Mutations in a nanobody modelled against a Lewinella DUF1573 protein

Target, a DUF1573 domain-containing protein from Lewinella sp. 4G2 (possibly a single domain of it): MLFALLLTVISWSQQADLPVQWVGNKDVVLGTIPRGEDHTITYQFRNLTDGPLLIENVRTSCGCTSSDWEERPVAPDSFGSINVTYDSTKRGYFRKNVKVFFVGHRGGHRLSLSGFVE

Starting nanobody, 118 residues, numbered sequentially rather than by an antibody scheme: QVQLVETGGGLVQPGGSLKLSCAASGSTFSSYFMGWYRQAPGKQRELVATMLPNGKTFSEDSVKGRFTISRDNAKNTVYLQMNSLKPEDTAVYYCNAYDVSSLRPSYWGQGTQVTVSS

Computed backbone of the complex, before any changes:
């Protein structure tokens, strides 16, 4: 009994190399959208770490894509969100990358937004 | 490794003030997210305030303007100044230390009771 409790604690501590779980698709496909209207997508994540999780920056691949997020820490097991808005002024197929960085964590998390502007 | 001890809790009338202390030992915490959480009976533990290593602070909306987190690196101690206390602030208050760079489990103190009652 005591050994089982100890092993369980050790297993949980080694699971912390991925700070978030993304809710739904990281690669959002909008389909066909009308030209000249802004389109906003919300990407949601769950904090899998044992401490506060804070978005450091969100990088977009062009000026036609912007991002907005609440700059407060997300508590353990709680959800955060990032709003990404695409400016649909250029006709045709598009695919835009969005990269999310968390304070103190290495690397970025890639999201994408694609579709076709009429 | 890191041990956290909270002090300063107690019984106080509505509108009163308390200052909680969290003394850390076993390691310096200058590179940690330091925070205060609280848990009322029958409720989930919630983040109250946190401080980044660079000194930037965040507070939950329900305590903003009333509670202030601060630290004294020479004493390896984090404080929570609690003003204008309300009965809704009644809870066990926990100190938390999280080293985001290591992805290890956070450290928790044993907690200190704060009771706001007439």
């Amino acid at each position: 009994m005591l050994f089982a409790l100890l092993l369980t604690v050790i297993s949980w501590s080694q699971q912390a190399d991925l700070p978030v779980q993304w809710v739904g698709n990281k690669d959002v496909v909008l389909g066909t959208i009308p030209r000249g209207e802004d389109h906003t997508i919300t990407y949601q994540f769950r904090n899998l770490t044992d401490g506060p999780l804070l978005i450091e920056n969100v990088r977009t691949s062009c000026g036609c894509t912007s991002s907005d997020w609440e700059e407060r820490p997300v508590a353990p097991d709680s959800f955060g969100s990032i709003n990404v808005t695409y400016d649909s002024t250029k006709r045709g197929y598009f695919r835009k990358n969005v990269k999310v960085f968390f304070v103190g964590h290495r690397g970025g998390h890639r999201l994408s937004l694609s579709g076709f502007v009429e | 490794q890191v041990q956290l001890v909270e002090t300063g809790g107690g019984l106080v009338q509505p509108g009163g003030s308390l200052k909680l202390s969290c003394a850390a030992s076993g390691s310096t915490f200058s590179s940690y997210f330091m925070g205060w959480y609280r848990q009322a009976p029958g409720k989930q533990r919630e983040l109250v305030a946190t401080m980044l290593p660079n000194g930037k602070t965040f507070s939950e909306d329900s305590v903003k303007g009333r509670f202030t987190i601060s630290r004294d690196n020479a004493k390896n101690t984090v404080y929570l100044q609690m003003n204008s206390l309300k009965p809704e602030d009644t809870a066990v208050y926990y100190c938390n230390a999280y080293d985001v760079s290591s992805l290890r489990p956070s450290y928790w103190g044993q907690g200190t009771q704060v009771t706001v009652s007439s």

The site lay mainly on target loops. Nanobody Phe33 in CDR1 rested on target Pro52 and Val103, while Thr50, Leu52 and Phe58 in CDR2 together covered target Leu54, Arg72 and Pro73. CDR3 reached target residues Asp50 to Pro52, Gly104 and His105, and framework Asp61 formed a salt bridge with target Arg72. All structures and effects on binding reported here came from calculation, not experiment. Each mutant was made from, and compared with, the current lead, initially the starting nanobody.

Changing threonine 50 to serine, tyrosine 98 to phenylalanine and proline 105 to isoleucine had a strongly negative predicted effect. Thr50 had packed against target Pro73, Tyr98 had covered target Asp50, Gly51 and Pro52, and Pro105 had grazed Asp50. The mutant could not be placed reliably, so the loss of a methyl group, a hydroxyl and proline's rigidity could not be weighed separately.

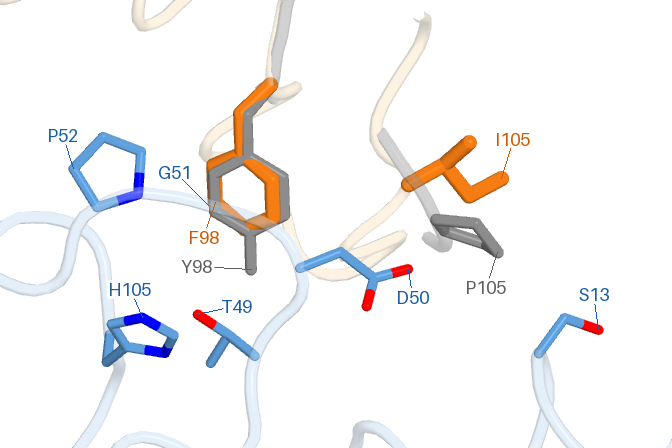
Tyrosine 98 to phenylalanine and proline 105 to isoleucine near target Asp50, Gly51 and Pro52, with old side chains in gray, new ones in orange and target residues in blue. Throughout, dashed lines are the polar contacts of just the one model drawn; the discussion ignores those that don't recur across predictions.

The mutant carrying phenylalanine 33 to tyrosine and leucine 103 to phenylalanine ranked worse. Tyr33 kept the contact with target Pro52 but lost that with Val103, while the nanobody's new Phe103 reached target Asp17 as well as His105. A hydroxyl may fit poorly beside the nonpolar valine, although either mutation could have been responsible.

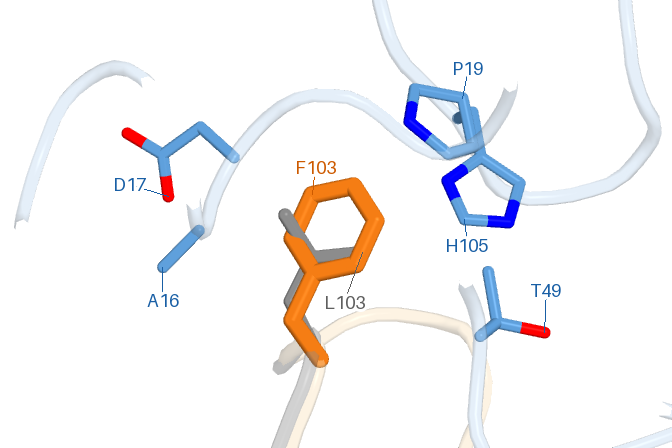
Leucine 103 to phenylalanine near target Asp17, Pro19 and His105.

Together, leucine 52 to asparagine, tyrosine 98 to phenylalanine and valine 100 to tyrosine were expected to hurt binding severely. Leu52 had lain against target Leu54, and Val100 against target Gly104 and His105. No dependable pose emerged. A polar amide is a poor partner for leucine, but the two CDR3 mutations may also have contributed.

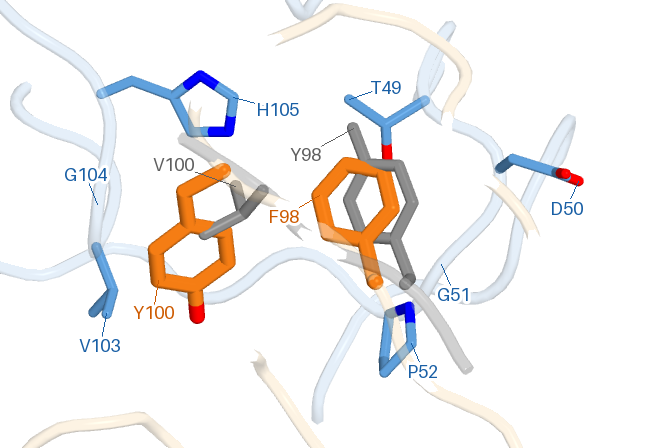
Tyrosine 98 to phenylalanine and valine 100 to tyrosine near target Asp50, Pro52, Gly104 and His105.

With phenylalanine 33 to serine, tyrosine 98 to phenylalanine and serine 101 to alanine, the predicted effect was negative. Ser101 had only brushed target Gly104, whereas the Phe33 ring had covered target Pro52 and Val103. Removing that ring was a plausible cause, though the mutant's position was too uncertain to confirm it.

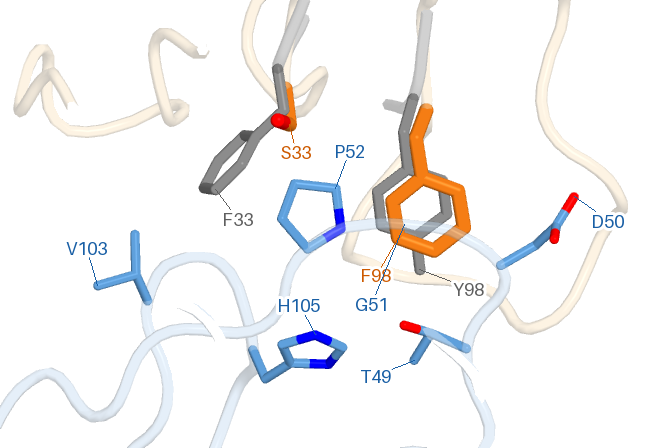
Tyrosine 98 to phenylalanine and phenylalanine 33 to serine near target Asp50, Pro52 and Val103.

Combining phenylalanine 33 to alanine with serine 106 to arginine gave a mutant that ranked far worse. Ser106 in CDR3 had hydrogen-bonded to the backbone of target Asp50, a close approach that a long arginine might not reproduce despite its complementary charge. The ring at position 33 was gone too, and the model found no convincing arrangement.

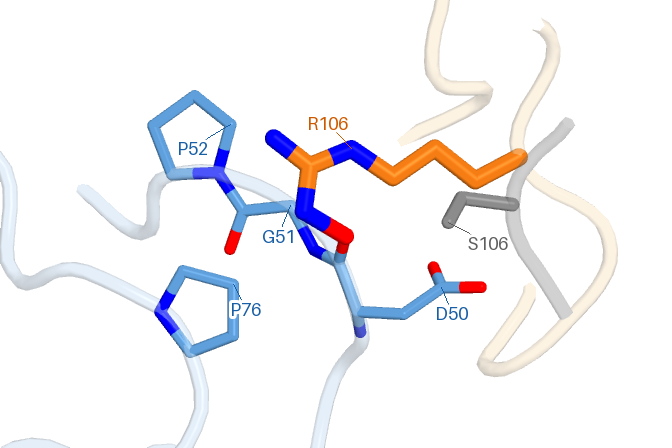
Serine 106 to arginine near target Asp50, Gly51 and Pro52.

Tyrosine 98 to histidine, paired with serine 106 to arginine, was also expected to hurt greatly. Both original residues had touched target Asp50, so the pair altered much of the nanobody's hold on that loop. Histidine offers a smaller, more polar ring than tyrosine, but without a trustworthy pose its share of the loss remained unknown.

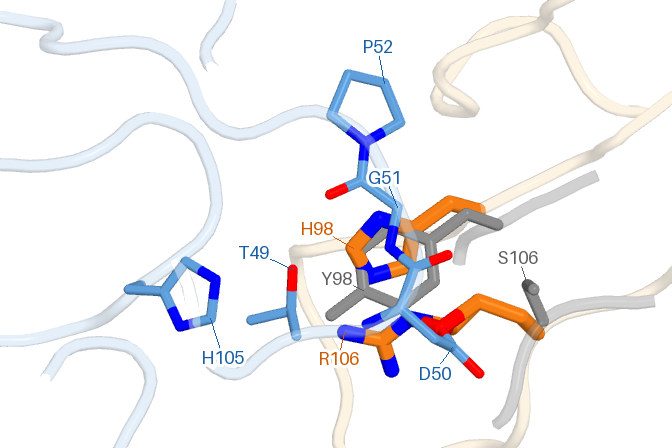
Tyrosine 98 to histidine and serine 106 to arginine near target Asp50, Gly51 and Pro52.

Leucine 52 to phenylalanine left the ranking essentially unchanged and was not kept. The larger ring extended from target Leu54 to Pro52, Pro73 and Val103. Nanobody Glu60 gained a salt bridge with target Arg72, and nanobody Leu103 gained contacts with target Pro19 and the Asp50 backbone. However, Phe58 left target Leu54 and Ser106 lost its hydrogen bond, so gains and losses may have cancelled.

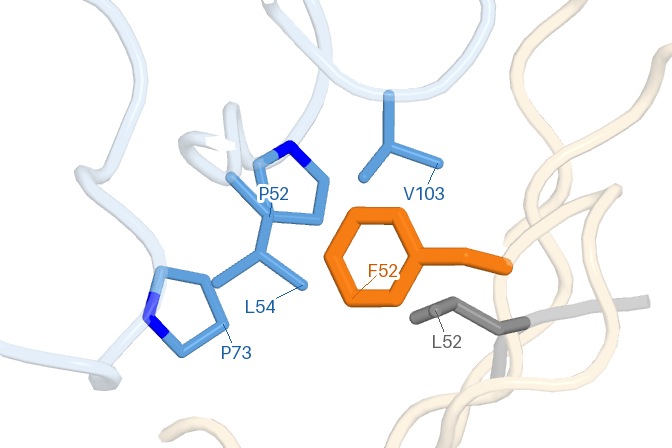
Leucine 52 to phenylalanine among target Pro52, Leu54, Pro73 and Val103.

For valine 100 to glutamate alone, the predicted effect was strongly negative. A compact nonpolar side chain against target Gly104 and His105 became a longer, charged one, and no reliable pose was obtained. In this version of CDR3, the carboxylate may have been unable to find a partner or stay in water.

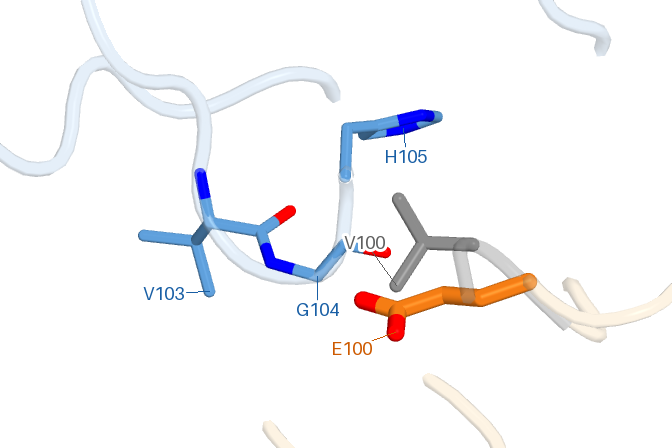
Valine 100 to glutamate near target Val103, Gly104 and His105.

Leucine 103 to glycine with proline 105 to lysine was predicted to be about neutral, and the current lead stayed. Neither new residue held a lasting target contact, but nanobody Arg104, between them, now packed against target His105 and hydrogen-bonded to it. This appeared to compensate for the leucine's lost contact with the same histidine.

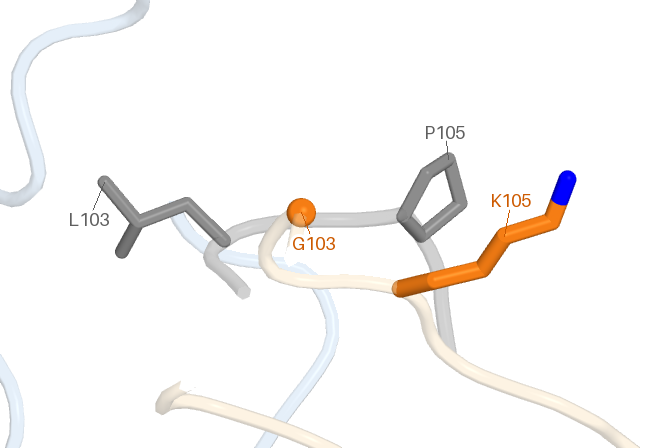
Leucine 103 to glycine and proline 105 to lysine, with the earlier nanobody overlaid on the new pose and no target residue near enough to draw.

The mutant with valine 100 to glutamate and proline 105 to lysine ranked better and became the current lead. Glu100 only skimmed target Val103, Gly104 and His105, and Lys105 skimmed target Asp50. Nanobody Arg104, however, gained a hydrogen bond to the backbone of target Gly104 and packed against His105. Since the glutamate alone had fared so poorly, replacing the proline may have freed CDR3 to accommodate it and present the arginine.

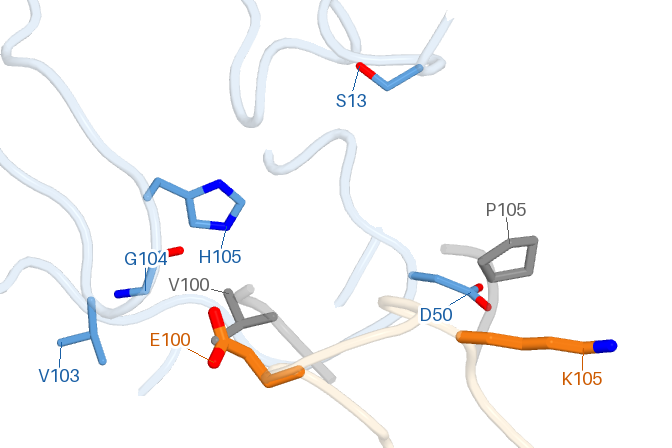
Valine 100 to glutamate and proline 105 to lysine near target Asp50, Val103, Gly104 and His105.

Phenylalanine 33 to tryptophan, serine 59 to lysine and tyrosine 98 to phenylalanine had a large negative predicted effect. In the current lead, Phe33 sat against target Pro52 and Leu54, and Ser59 lay at the edge of target Arg72. Crowding by tryptophan, repulsion between lysine and arginine, or the missing Tyr98 hydroxyl could each explain why no pose was well supported.

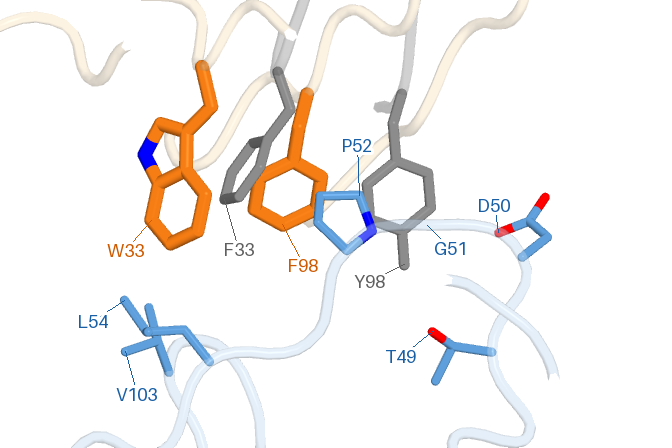
Phenylalanine 33 to tryptophan and tyrosine 98 to phenylalanine near target Asp50, Pro52, Leu54 and Val103.

Serine 106 to threonine ranked far worse. Ser106 had packed against target Asp50 and hydrogen-bonded to it, with backbone atoms of both residues involved. Threonine retains the hydroxyl but adds a methyl group, and the mutant had no dependable placement. This suggested little room for a larger side chain, consistent with the earlier arginine mutants.

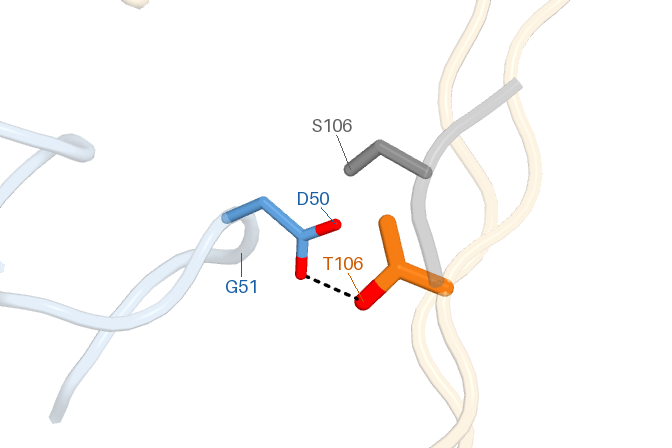
Serine 106 to threonine beside target Asp50 and Gly51.

Introducing phenylalanine 58 to tyrosine and arginine 104 to glycine was expected to hurt substantially. Phe58 had spanned target Leu54, Glu71, Arg72 and Pro73, while Arg104 had engaged target Gly104 and His105. The mutant's pose was unresolved. Glycine removed the arginine side chain and probably loosened the loop, but the added hydroxyl at position 58 could not be cleared of a role.

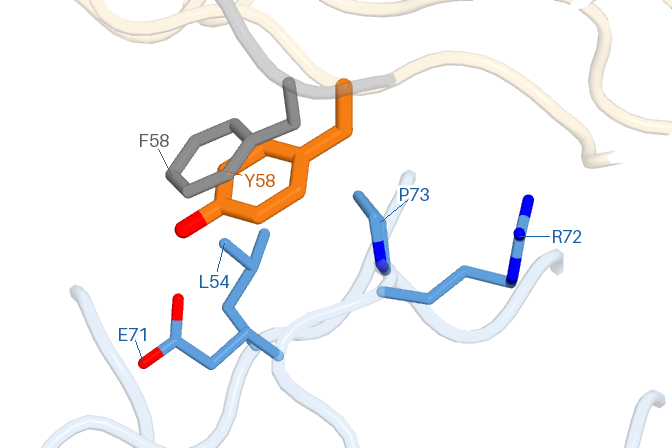
Phenylalanine 58 to tyrosine near target Leu54, Glu71, Arg72 and Pro73.

Three CDR2 mutations, threonine 50 to serine, phenylalanine 58 to leucine and serine 59 to arginine, produced a much worse ranking. The first two trimmed side chains that had packed against target Pro73, and the third put a positive charge near target Arg72. Both poorer packing and repulsion were plausible, but no credible complex was available to distinguish them.

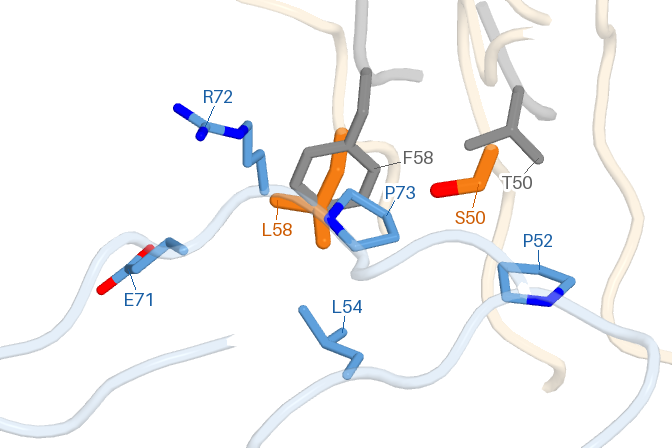
Phenylalanine 58 to leucine and threonine 50 to serine near target Leu54, Arg72 and Pro73.

The predicted effect of leucine 52 to valine was strongly negative. Leu52 had met target Leu54, and the mutant could not be positioned with any certainty. Valine is also nonpolar, but it is shorter and branches nearer the backbone. Because phenylalanine had been tolerated, reach seemed to matter here as well as hydrophobicity.

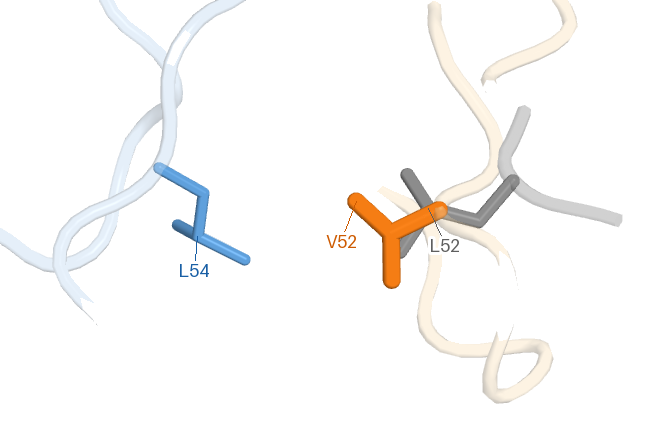
Leucine 52 to valine beside target Leu54.

A mutant combining phenylalanine 58 to tyrosine, serine 59 to arginine and arginine 104 to lysine ranked far worse and gave no reliable pose. Lysine preserved the charge at position 104, but not the flat guanidinium group that may suit target His105. The other mutations again placed a hydroxyl and a positive charge near target Arg72, so the cause remained open.

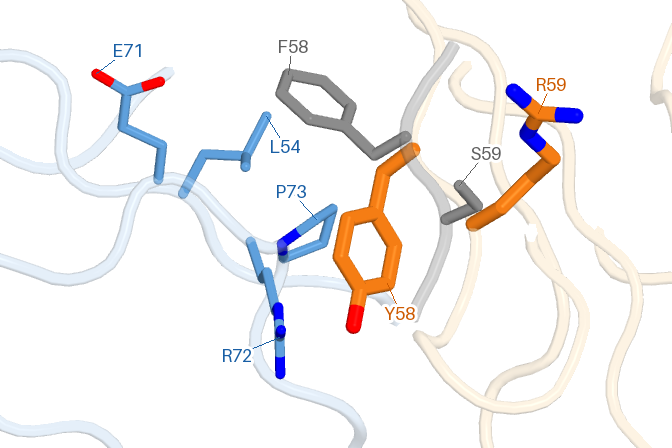
Phenylalanine 58 to tyrosine and serine 59 to arginine near target Glu71, Arg72 and Pro73.

Phenylalanine 29 to valine was expected to help, and this mutant became the current lead. Neither side chain at this CDR1 position made steady contact with the target. Elsewhere, nanobody Leu47 gained packing against target Ala75 and nanobody Thr50 against target Pro52, while Ser106 lost its packing against Asp50. The contacts did not directly explain the gain, which may have come from a change in loop shape.

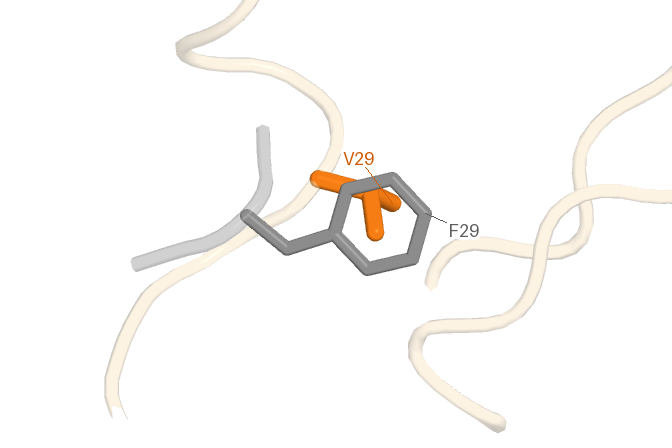
Phenylalanine 29 to valine, with no target residue near enough to draw.

Leucine 52 to phenylalanine with serine 102 to arginine ranked far worse. Phe52 touched target Leu54, Pro73 and Val103, while position 102 stayed clear of the target. Nanobody Lys56 replaced Phe58 against target Leu54, and Glu100 hydrogen-bonded to target His105, but the recent Leu47 and Thr50 contacts disappeared. These exchanges did not account for so large a drop. Phe52 had been neutral in an earlier background, which cast some suspicion on the arginine.

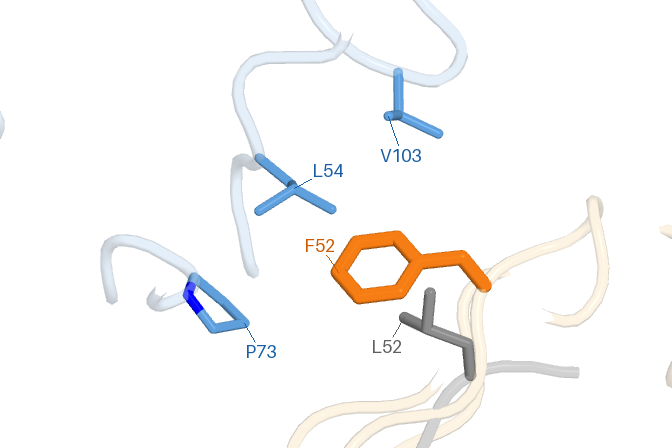
Leucine 52 to phenylalanine near target Leu54, Pro73 and Val103.

Tyrosine 32 to leucine, leucine 52 to phenylalanine and leucine 103 to threonine had a positive predicted effect, and all were kept. Nanobody positions 32 and 103 lacked stable contacts both before and after. Phe52 covered target Pro52, Leu54, Pro73 and Val103, and Phe33 gained target Val103 and Gly104. As in the preceding mutant, Lys56 replaced Phe58 at target Leu54, and the same Leu47 and Thr50 contacts were lost. The noncontacting mutations may have helped the two rings settle, but no mutation could be credited alone.

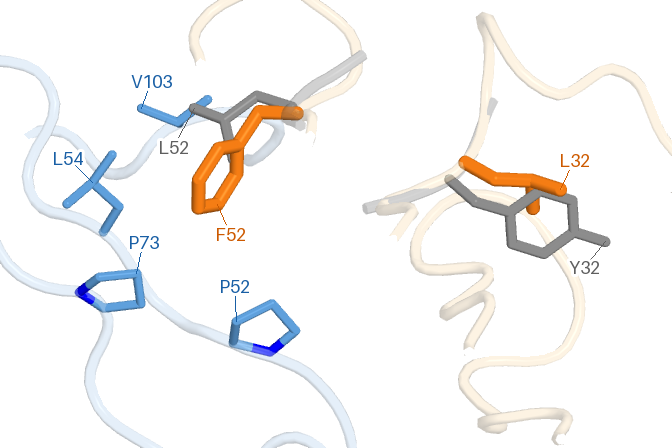
Leucine 52 to phenylalanine and tyrosine 32 to leucine, with target Pro52, Leu54, Pro73 and Val103 and the earlier nanobody overlaid on the new pose.

This mutant was the best overall, ranking far better than the starting nanobody with a confidently predicted interface. It carried the new residues Val29, Leu32, Phe52, Glu100, Thr103 and Lys105.

Final sequence: QVQLVETGGGLVQPGGSLKLSCAASGSTVSSLFMGWYRQAPGKQRELVATMFPNGKTFSEDSVKGRFTISRDNAKNTVYLQMNSLKPEDTAVYYCNAYDESSTRKSYWGQGTQVTVSS

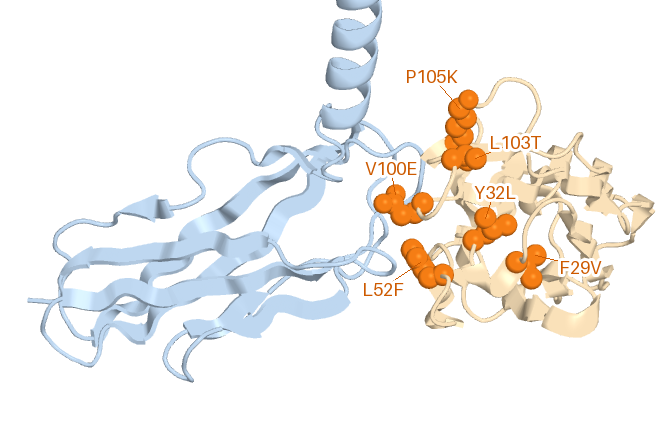
The final complex, with the target in pale blue, the nanobody in pale orange and side chains that differ from the start as orange spheres.

The predictions favored broad nonpolar coverage of target Pro52, Leu54, Pro73 and Val103, supplied by nanobody Phe33, Phe52 and Phe58, with Lys56 also resting on Leu54. Charged partners surrounded this patch in the final model: nanobody Glu60 and Asp61 formed salt bridges with target Arg72, Arg104 paired with target Asp17, and Glu100 hydrogen-bonded to target His105. The target loop from Thr49 to Gly51 appeared to suit a tyrosine ring at nanobody position 98 and a small serine at 106, bonded to the Asp50 backbone.

The clearest changes to avoid, on these predictions, were valine at nanobody position 52, threonine at 106, and glutamate at 100 while Pro105 remained. Replacing Phe33, Phe58, Tyr98 or Arg104, or adding positive charge at 59, always accompanied a worse ranking, although each was tested only in combination. Phe52 and Glu100 were favored only alongside other mutations, and Val29 was predicted to help without steady contact, so the residues shaping the loops deserved attention along with those touching the target.